# Mutating a minibinder against a Niabella HPt domain-containing protein

The target is an HPt domain-containing protein from Niabella.

Target sequence: MLATMTEPVLHNAETPYNSLDYLKDLLGNDANAVNDILNEIKVQWQEDRLHLGQAVAATDLEEVKRLLHRIKSTFSPLGPGHVLYLGVVTNGESFLEKRGSLSGDQDYWQKFMEDTEQMVGALPKEAH

Starting binder: MSKSRREIFEYIEEIAEKRLRDILSSGDEEKEEKFRKMLESLRRFLEDFLEDDEEEKKKKKKK

A model of the two together, with the target as the first chain:
């Protein structure tokens, strides 16, 4: 009958993290499952990066919007507070919304892709 | 495990369902609610990837 009313839902999800704790918690610390998802994320990111670079070079605004949404989904298993996910939200989607176009931003998007690539390469590999 | 995207996602779903069953047997309602939200988010991710992949294969490859 008595429900245990403990601490409120976590409000500190805004704090960026680069750990795999969210994914590990979801998958019960199954290292094989964690590594399988990480490998899928890395593979999909390589395809997404290629397509994003092509869309930016072609000044295809609608395709860039679509690709940013896809890239956000690619990183979503890491959790909404993960630096990769937040980077797409803030430096990708929010930046593009404020700019309203791709004009003059080629170097910005090149840096965005390079920074994201560096963060993907820093993802730890879990064994055990 | 299998290398196909669908087979990997089915394996992930199986692991997540096992975790949910363990949480349900514990009787901890707060943990159950938190985990169900995390699982819903993962399932939307998996559905989006599977749907997009099928659409791209249906349409000619564009690179």
């Amino acid at each position: 009958m008595l429900a245990t009313m403990t601490e409120p839902v976590l409000h500190n999800a805004e704090t960026p993290y680069n750990s795999l704790d969210y994914l590990k918690d979801l998958l019960g610390n199954d290292a094989n499952a964690v590594n399988d998802i990480l490998n899928e994320i890395k593979v999909q990111w390589q395809e997404d990066r290629l397509h994003l670079g092509q869309a930016v070079a072609a000044t295809d605004l609608e395709e860039v919007k679509r690709l940013l949404h896809r890239i956000k989904s690619t990183f979503s298993p890491l959790g909404p507070g993960h630096v990769l996910y937040l980077g797409v939200v803030t430096n990708g989607e929010s930046f593009l919304e404020k700019r309203g176009s791709l004009s003059g931003d080629q170097d910005y998007w090149q840096k965005f892709m390079e920074d994201t690539e560096q963060m993907v390469g820093a993802l730890p590999k879990e064994a055990h | 495990m299998s290398k196909s995207r669908r087979e990997i996602f089915e394996y992930i779903e199986e692991i997540a369902e096992k975790r949910l069953r363990d949480i349900l047997s514990s009787g901890d309602e707060e943990k159950e609610e938190k985990f169900r939200k995390m699982l819903e988010s993962l399932r939307r991710f998996l559905e989006d990837f599977l749907e997009d992949d099928e659409e791209e294969k249906k349409k000619k490859k564009k690179k």

Every structure and binding outcome here comes from computation rather than experiment.

## Round 1: Lys63→Gln

Problem: Does Lys63→Gln hurt or help predicted binding?

Solution: Neither. This mutation removes a charge from the binder's C-terminal loop, and the binder cannot be placed reliably on the target before or after. The starting design remains our reference, the best design so far.

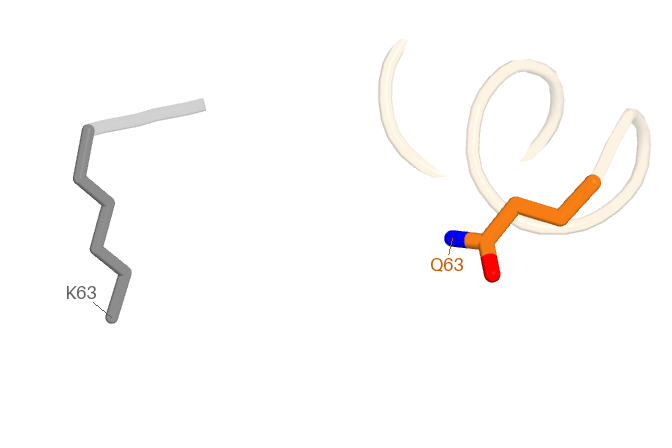
Lys63→Gln, old binder overlaid on the new pose, with the old side chain gray and the new one orange; target residues, blue in close-ups, are too distant to appear. In every panel, a dashed line is a polar contact in that particular model; only those that persist from model to model count as bonds in the text.

## Round 2: Met38→Ala

Problem: In which direction does Met38→Ala shift predicted affinity?

Solution: Upward. The binder now has a well-defined pose, with Ala38 in its second helix resting against target Tyr22 and Leu26. A methyl group plausibly allows a close approach that the longer methionine obstructs. This becomes the reference.

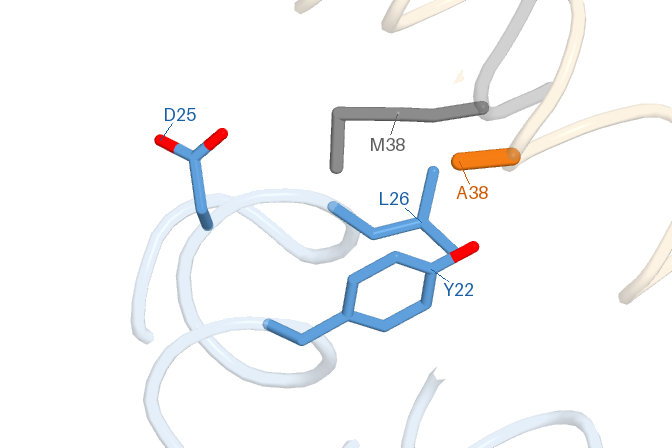
Met38→Ala beside target Tyr22, Asp25 and Leu26.

## Round 3: Asp52→Asn

Problem: How does Asp52→Asn look for binding?

Solution: Unremarkable, with predicted binding about the same. Neutralizing this helix 2 residue reduces its salt bridge with target Arg70 to a glancing contact. Binder Phe45 also leaves target Ile37, while binder Asp48 gains a hydrogen bond to target Ser73, which may compensate. We keep Asp52.

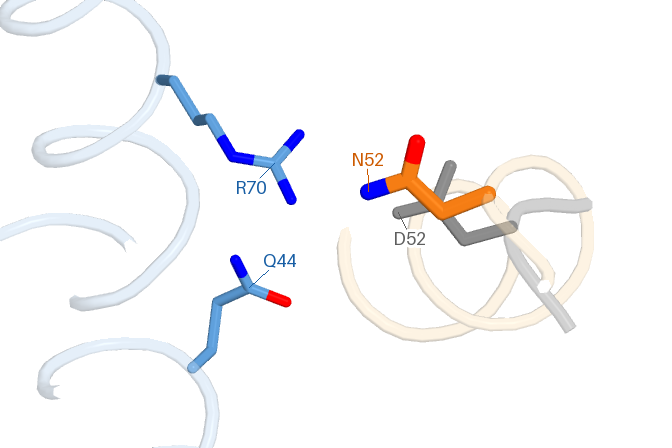
Asp52→Asn with target Gln44 and Arg70.

## Round 4: Arg19→Ala/Leu39→Phe

Problem: Should Arg19→Ala/Leu39→Phe be avoided?

Solution: Yes, predicted binding drops. In the reference, Arg19 in helix 1 forms a salt bridge with target Asp25, hydrogen-bonds to its backbone and lies against target Gly28. Leu39 in helix 2 just grazes target Leu26. With both mutations the pose becomes uncertain. Lost polar contacts, added bulk or both could be responsible, and we keep neither change.

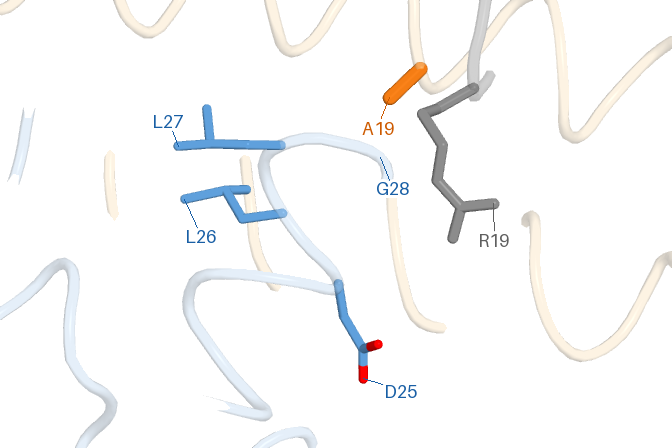
Arg19→Ala beside target Asp25, Leu26, Leu27 and Gly28.

## Round 5: Lys59→Arg

Problem: Can you tell me whether Lys59→Arg makes this a weaker binder?

Solution: Not weaker, just equivalent in the prediction. The mutation preserves a positive charge late in helix 2, where neither side chain holds a target contact. Binder Phe45 loses its packing against target Ile37, at no apparent cost. The reference stands.

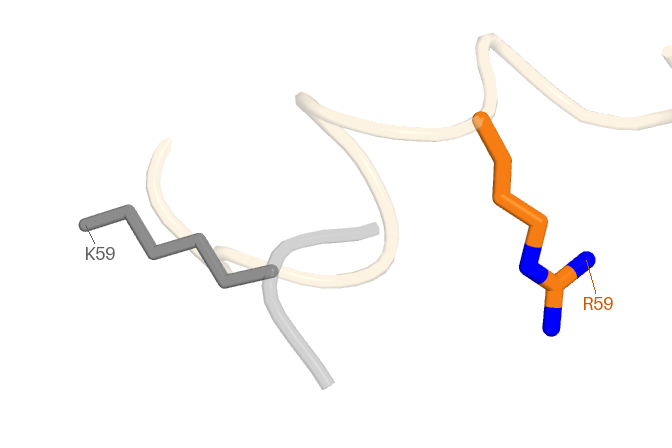
Lys59→Arg, old binder overlaid on the new pose, with no target residue near enough to draw.

## Round 6: Lys3→Asn/Ser41→Gln

Problem: Does Lys3→Asn/Ser41→Gln hurt or help?

Solution: It hurts predicted binding. Beforehand, Lys3 in the binder's N-terminal loop forms a salt bridge with target Asp36, and Ser41 in helix 2 brushes target Ser76. Afterward, no dependable pose emerges. Asparagine cannot supply the charge, and glutamine may crowd its surroundings, but we cannot separate the effects. Both are discarded.

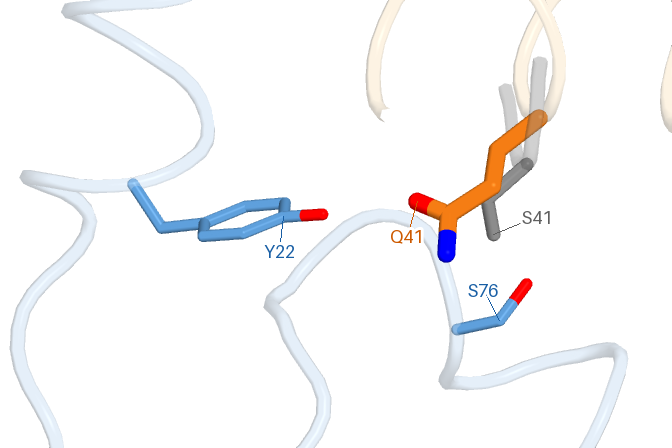
Ser41→Gln, with the variant overlaid on the earlier pose, near target Tyr22 and Ser76.

## Round 7: Tyr11→Arg/Arg19→Gln

Problem: Which way does Tyr11→Arg/Arg19→Gln move affinity?

Solution: Upward; affinity is predicted to rise. Both positions lie in binder helix 1. Tyr11 hydrogen-bonds to target Asp30 and touches target Asn32 and Ala33; arginine trades these contacts for a salt bridge with Asp30. Binder Gln19 gives up the salt bridge to target Asp25 but retains the hydrogen bond to its backbone and the packing against target Gly28.

That charge pair at position 19 thus seems dispensable, at least alongside Arg11. Neither mutation earns the credit alone, and both enter the reference.

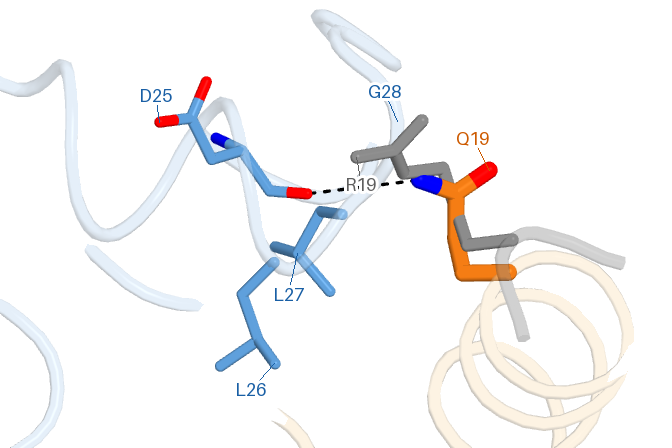
Arg19→Gln beside target Asp25, Leu26, Leu27 and Gly28.

## Round 8: Phe45→Asn

Problem: How does Phe45→Asn look for binding?

Solution: Very poor; predicted binding deteriorates sharply. From helix 2, Phe45 packs against target Glu40, Ile41, Thr74 and Pro77. The small, polar asparagine instead meets target Ser76 and hydrogen-bonds to target Tyr85, and the pose shifts.

The binder's N-terminal end gains contacts with target Glu40, Val43 and Gln44, but binder Ile8 leaves target Asp36, and binder Arg11 and Ile15 leave target Asp30. The ring appears to anchor the whole arrangement, and we keep it.

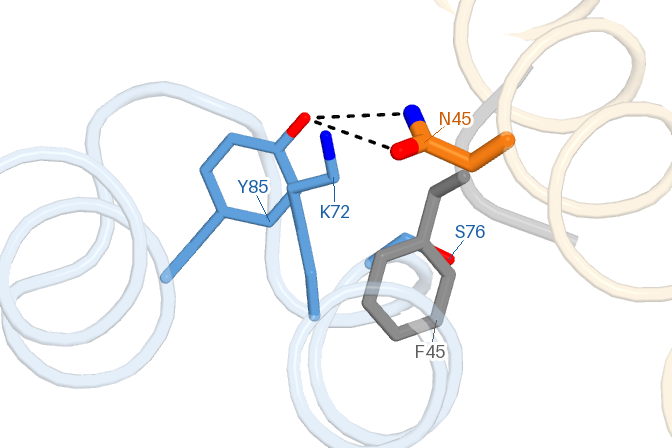
Phe45→Asn, old binder overlaid on the new pose, with target Lys72, Ser76 and Tyr85.

## Round 9: Phe49→Met

Problem: Should we avoid Phe49→Met?

Solution: No, it boosts predicted binding. Phe49, in helix 2, lies against target Glu40 and Gln44, while methionine here keeps only Glu40. A flexible chain may suit this polar surface better than a rigid ring, though the contacts alone do not explain the gain. Met49 joins the reference.

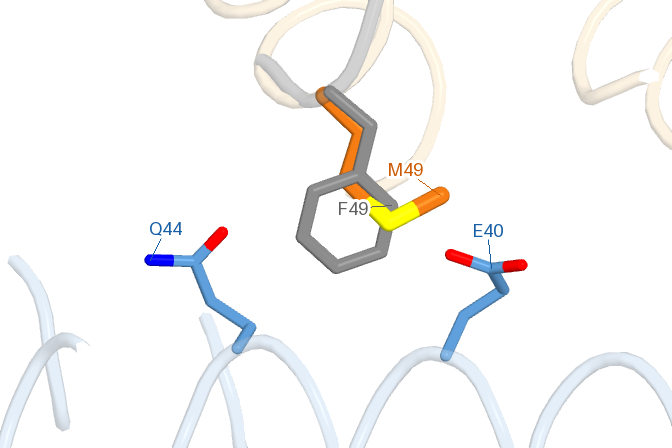
Phe49→Met with target Glu40 and Gln44.

## Round 10: Asp52→Asn

Problem: On the present reference, does Asp52→Asn make a weaker binder?

Solution: Not weaker; the two are predicted to be about equal. This helix 2 position exchanges its salbridge with target Arg70 for a hydrogen bond to target Gln44, and binder Leu46 loses touch with target Ile37. One polar contact may stand in for the other. Asp52 stays.

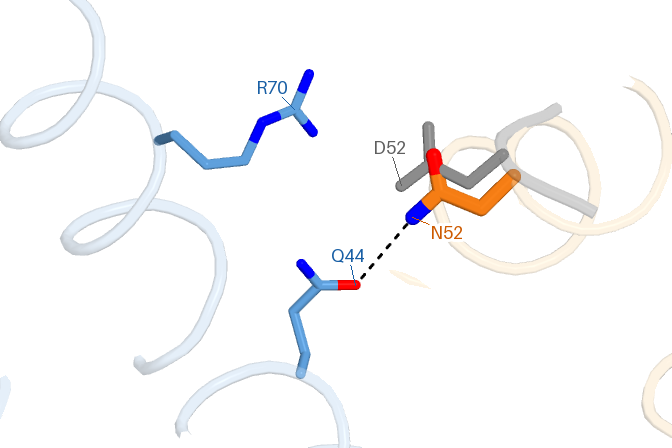
Asp52→Asn near target Gln44 and Arg70.

## Round 11: Phe9→Leu

Problem: Would you say Phe9→Leu hurts or helps?

Solution: It helps predicted binding. Neither residue at this helix 1 position makes a lasting contact with the target, so the interface offers no explanation. An effect on the binder's own packing is possible. Leu9 is carried forward.

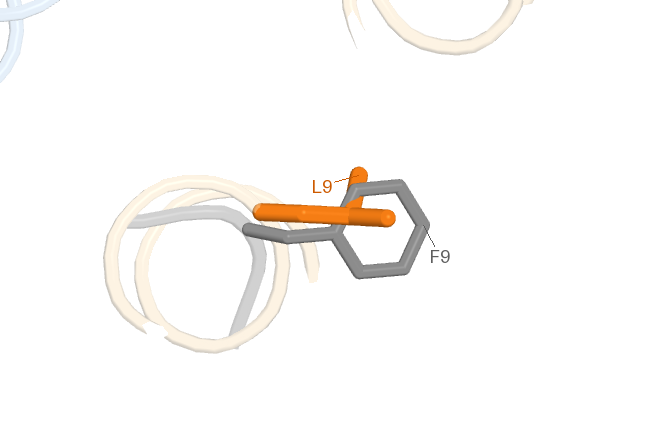
Phe9→Leu, with no target residue near enough to draw.

## Round 12: Asp48→Ile/Asp52→Asn

Problem: In which direction does Asp48→Ile/Asp52→Asn shift affinity?

Solution: Downward; affinity is expected to drop. In helix 2, Asp48 only skims target Arg70 and Ser73, whereas isoleucine packs against target Gln44 and Arg70. Binder Asn52 again swaps the Arg70 salt bridge for a hydrogen bond to Gln44. Elsewhere, binder Arg5 and Ser41 gain packing, while binder Ile8, Leu46 and Met49 lose some.

Asp52→Asn alone is neutral on earlier references, so suspicion falls on Ile48 or on removing both acids near the target's positive Arg70. The reference is unchanged.

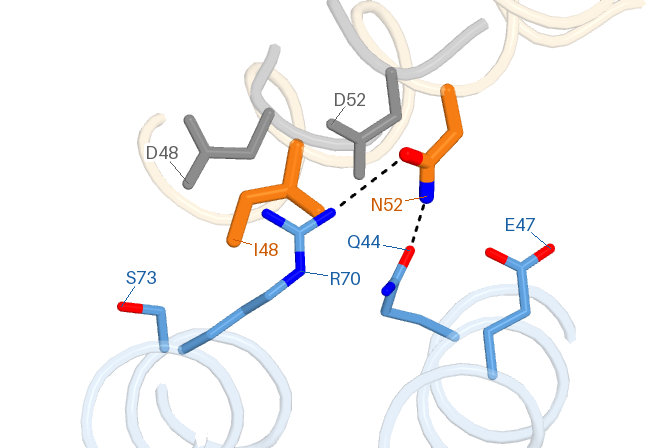
Asp48→Ile/Asp52→Asn with target Gln44, Glu47, Arg70 and Ser73.

## Round 13: Ile8→Thr

Problem: How does Ile8→Thr look for binding?

Solution: Very poor, with a large predicted loss. Ile8, in helix 1, spans target Asp36 and Glu40; threonine reaches only Asp36. Binder Lys3 also loses its salbridge to Asp36, and binder Gln19 its hydrogen bond to target Asp25. Even acidic residues offer carbon atoms for packing, and isoleucine's nonpolar bulk may seat the helix against them. We keep Ile8.

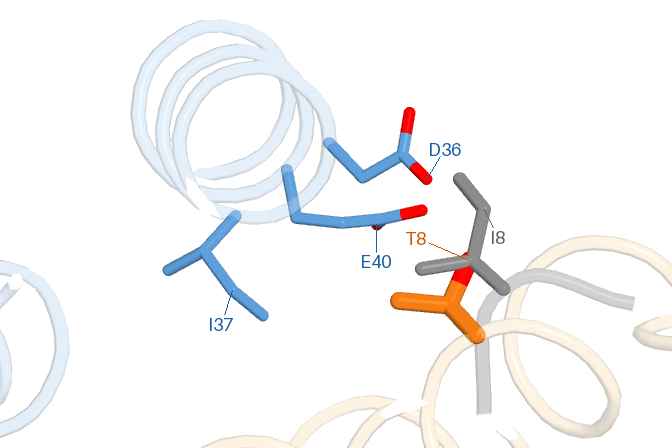
Ile8→Thr beside target Asp36, Ile37 and Glu40.

## Round 14: Ile15→Val

Problem: Should Ile15→Val be avoided?

Solution: Yes, modelled binding drops. Ile15, in helix 1, touches target Leu27 and Asp30. Valine, one carbon smaller, retains only Leu27. Both side chains are hydrophobic and branched, so reach is the likely difference. Ile15 stays.

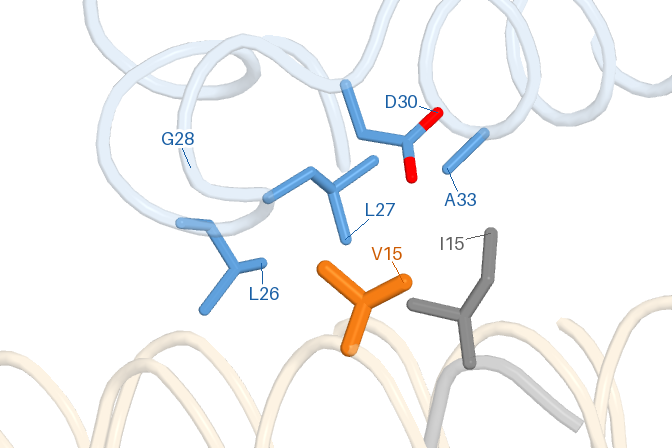
Ile15→Val with target Leu26, Leu27, Gly28, Asp30 and Ala33.

## Round 15: Leu42→Phe

Problem: Might Leu42→Phe make this a weaker binder?

Solution: Yes, it is predicted to be far weaker. Leu42, in helix 2, sits against target Leu26, Ile37 and Pro77. Phenylalanine keeps these and adds target Leu27, and binder Asp48 gains a hydrogen bond to target Ser73. Yet binder Ile8 and Phe45 both lose target Glu40, and binder Gln19 loses its bond to the backbone of target Asp25. The larger ring may wedge the surfaces apart. We retain Leu42.

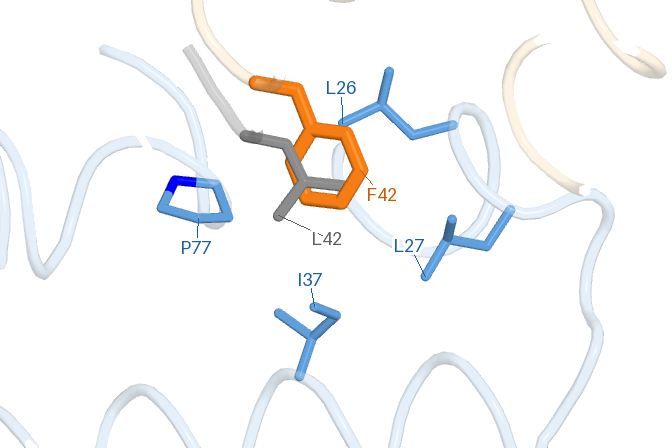
Leu42→Phe among target Leu26, Leu27, Ile37 and Pro77.

## Round 16: Lys59→Arg

Problem: On the present reference, does Lys59→Arg hurt or help?

Solution: Neither; predicted binding is about the same. Once again, neither side chain at this helix 2 position engages the target consistently. The reference stands.

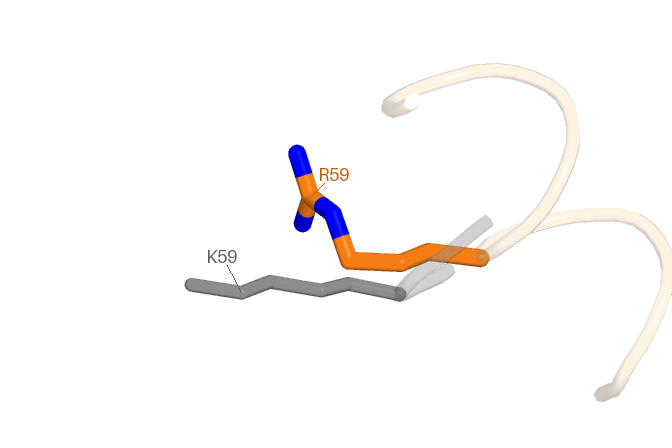
Lys59→Arg, with no target residue close enough to show.

## What the predictions favor

The best design carries Phe9→Leu/Tyr11→Arg/Arg19→Gln/Met38→Ala/Phe49→Met. It is predicted to bind far better than the start, with a confidently modelled interface.

Final binder: MSKSRREILERIEEIAEKQLRDILSSGDEEKEEKFRKALESLRRFLEDMLEDDEEEKKKKKKK

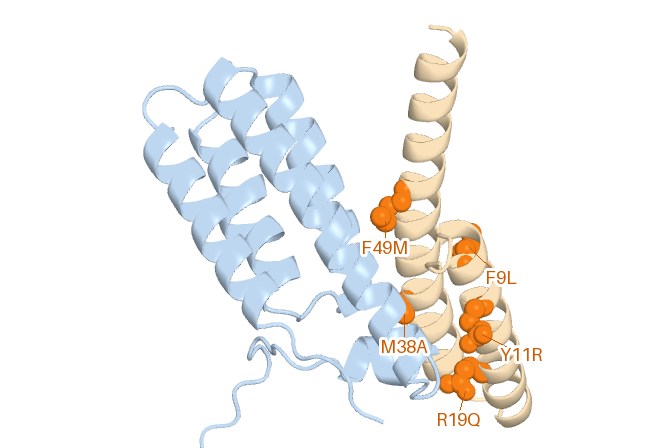
The final complex, target pale blue and binder pale orange, with side chains that differ from the start as orange spheres.

The predictions favor a hydrophobic center with closely matched side-chain sizes. On binder helix 2, that means a small Ala38 against target Tyr22 and Leu26, a medium Leu42 against target Leu26, Ile37 and Pro77, and an aromatic Phe45 reaching target Ile41 and Thr74. Methionine is preferred to phenylalanine at binder position 49. Helix 1 contributes isoleucines at 8 and 15, with Leu9 favored away from the interface. Binder Ile12, Phe35 and Leu46 add packing but are untested.

Polar contacts surround this center. Binder Lys3, Arg5 and Asp52 pair with target Asp36, Glu40 and Arg70, respectively, and binder Gln19 donates a hydrogen bond to the backbone of target Asp25. Binder Arg11 is favored together with Gln19, although its salt bridge is not among the final contacts.

The predictions argue against enlarging binder positions 38 or 42, shortening 15, or putting small polar residues at 8 or 45. They also disfavor Arg19→Ala/Leu39→Phe, Lys3→Asn/Ser41→Gln and Asp48→Ile/Asp52→Asn, each judged as a pair.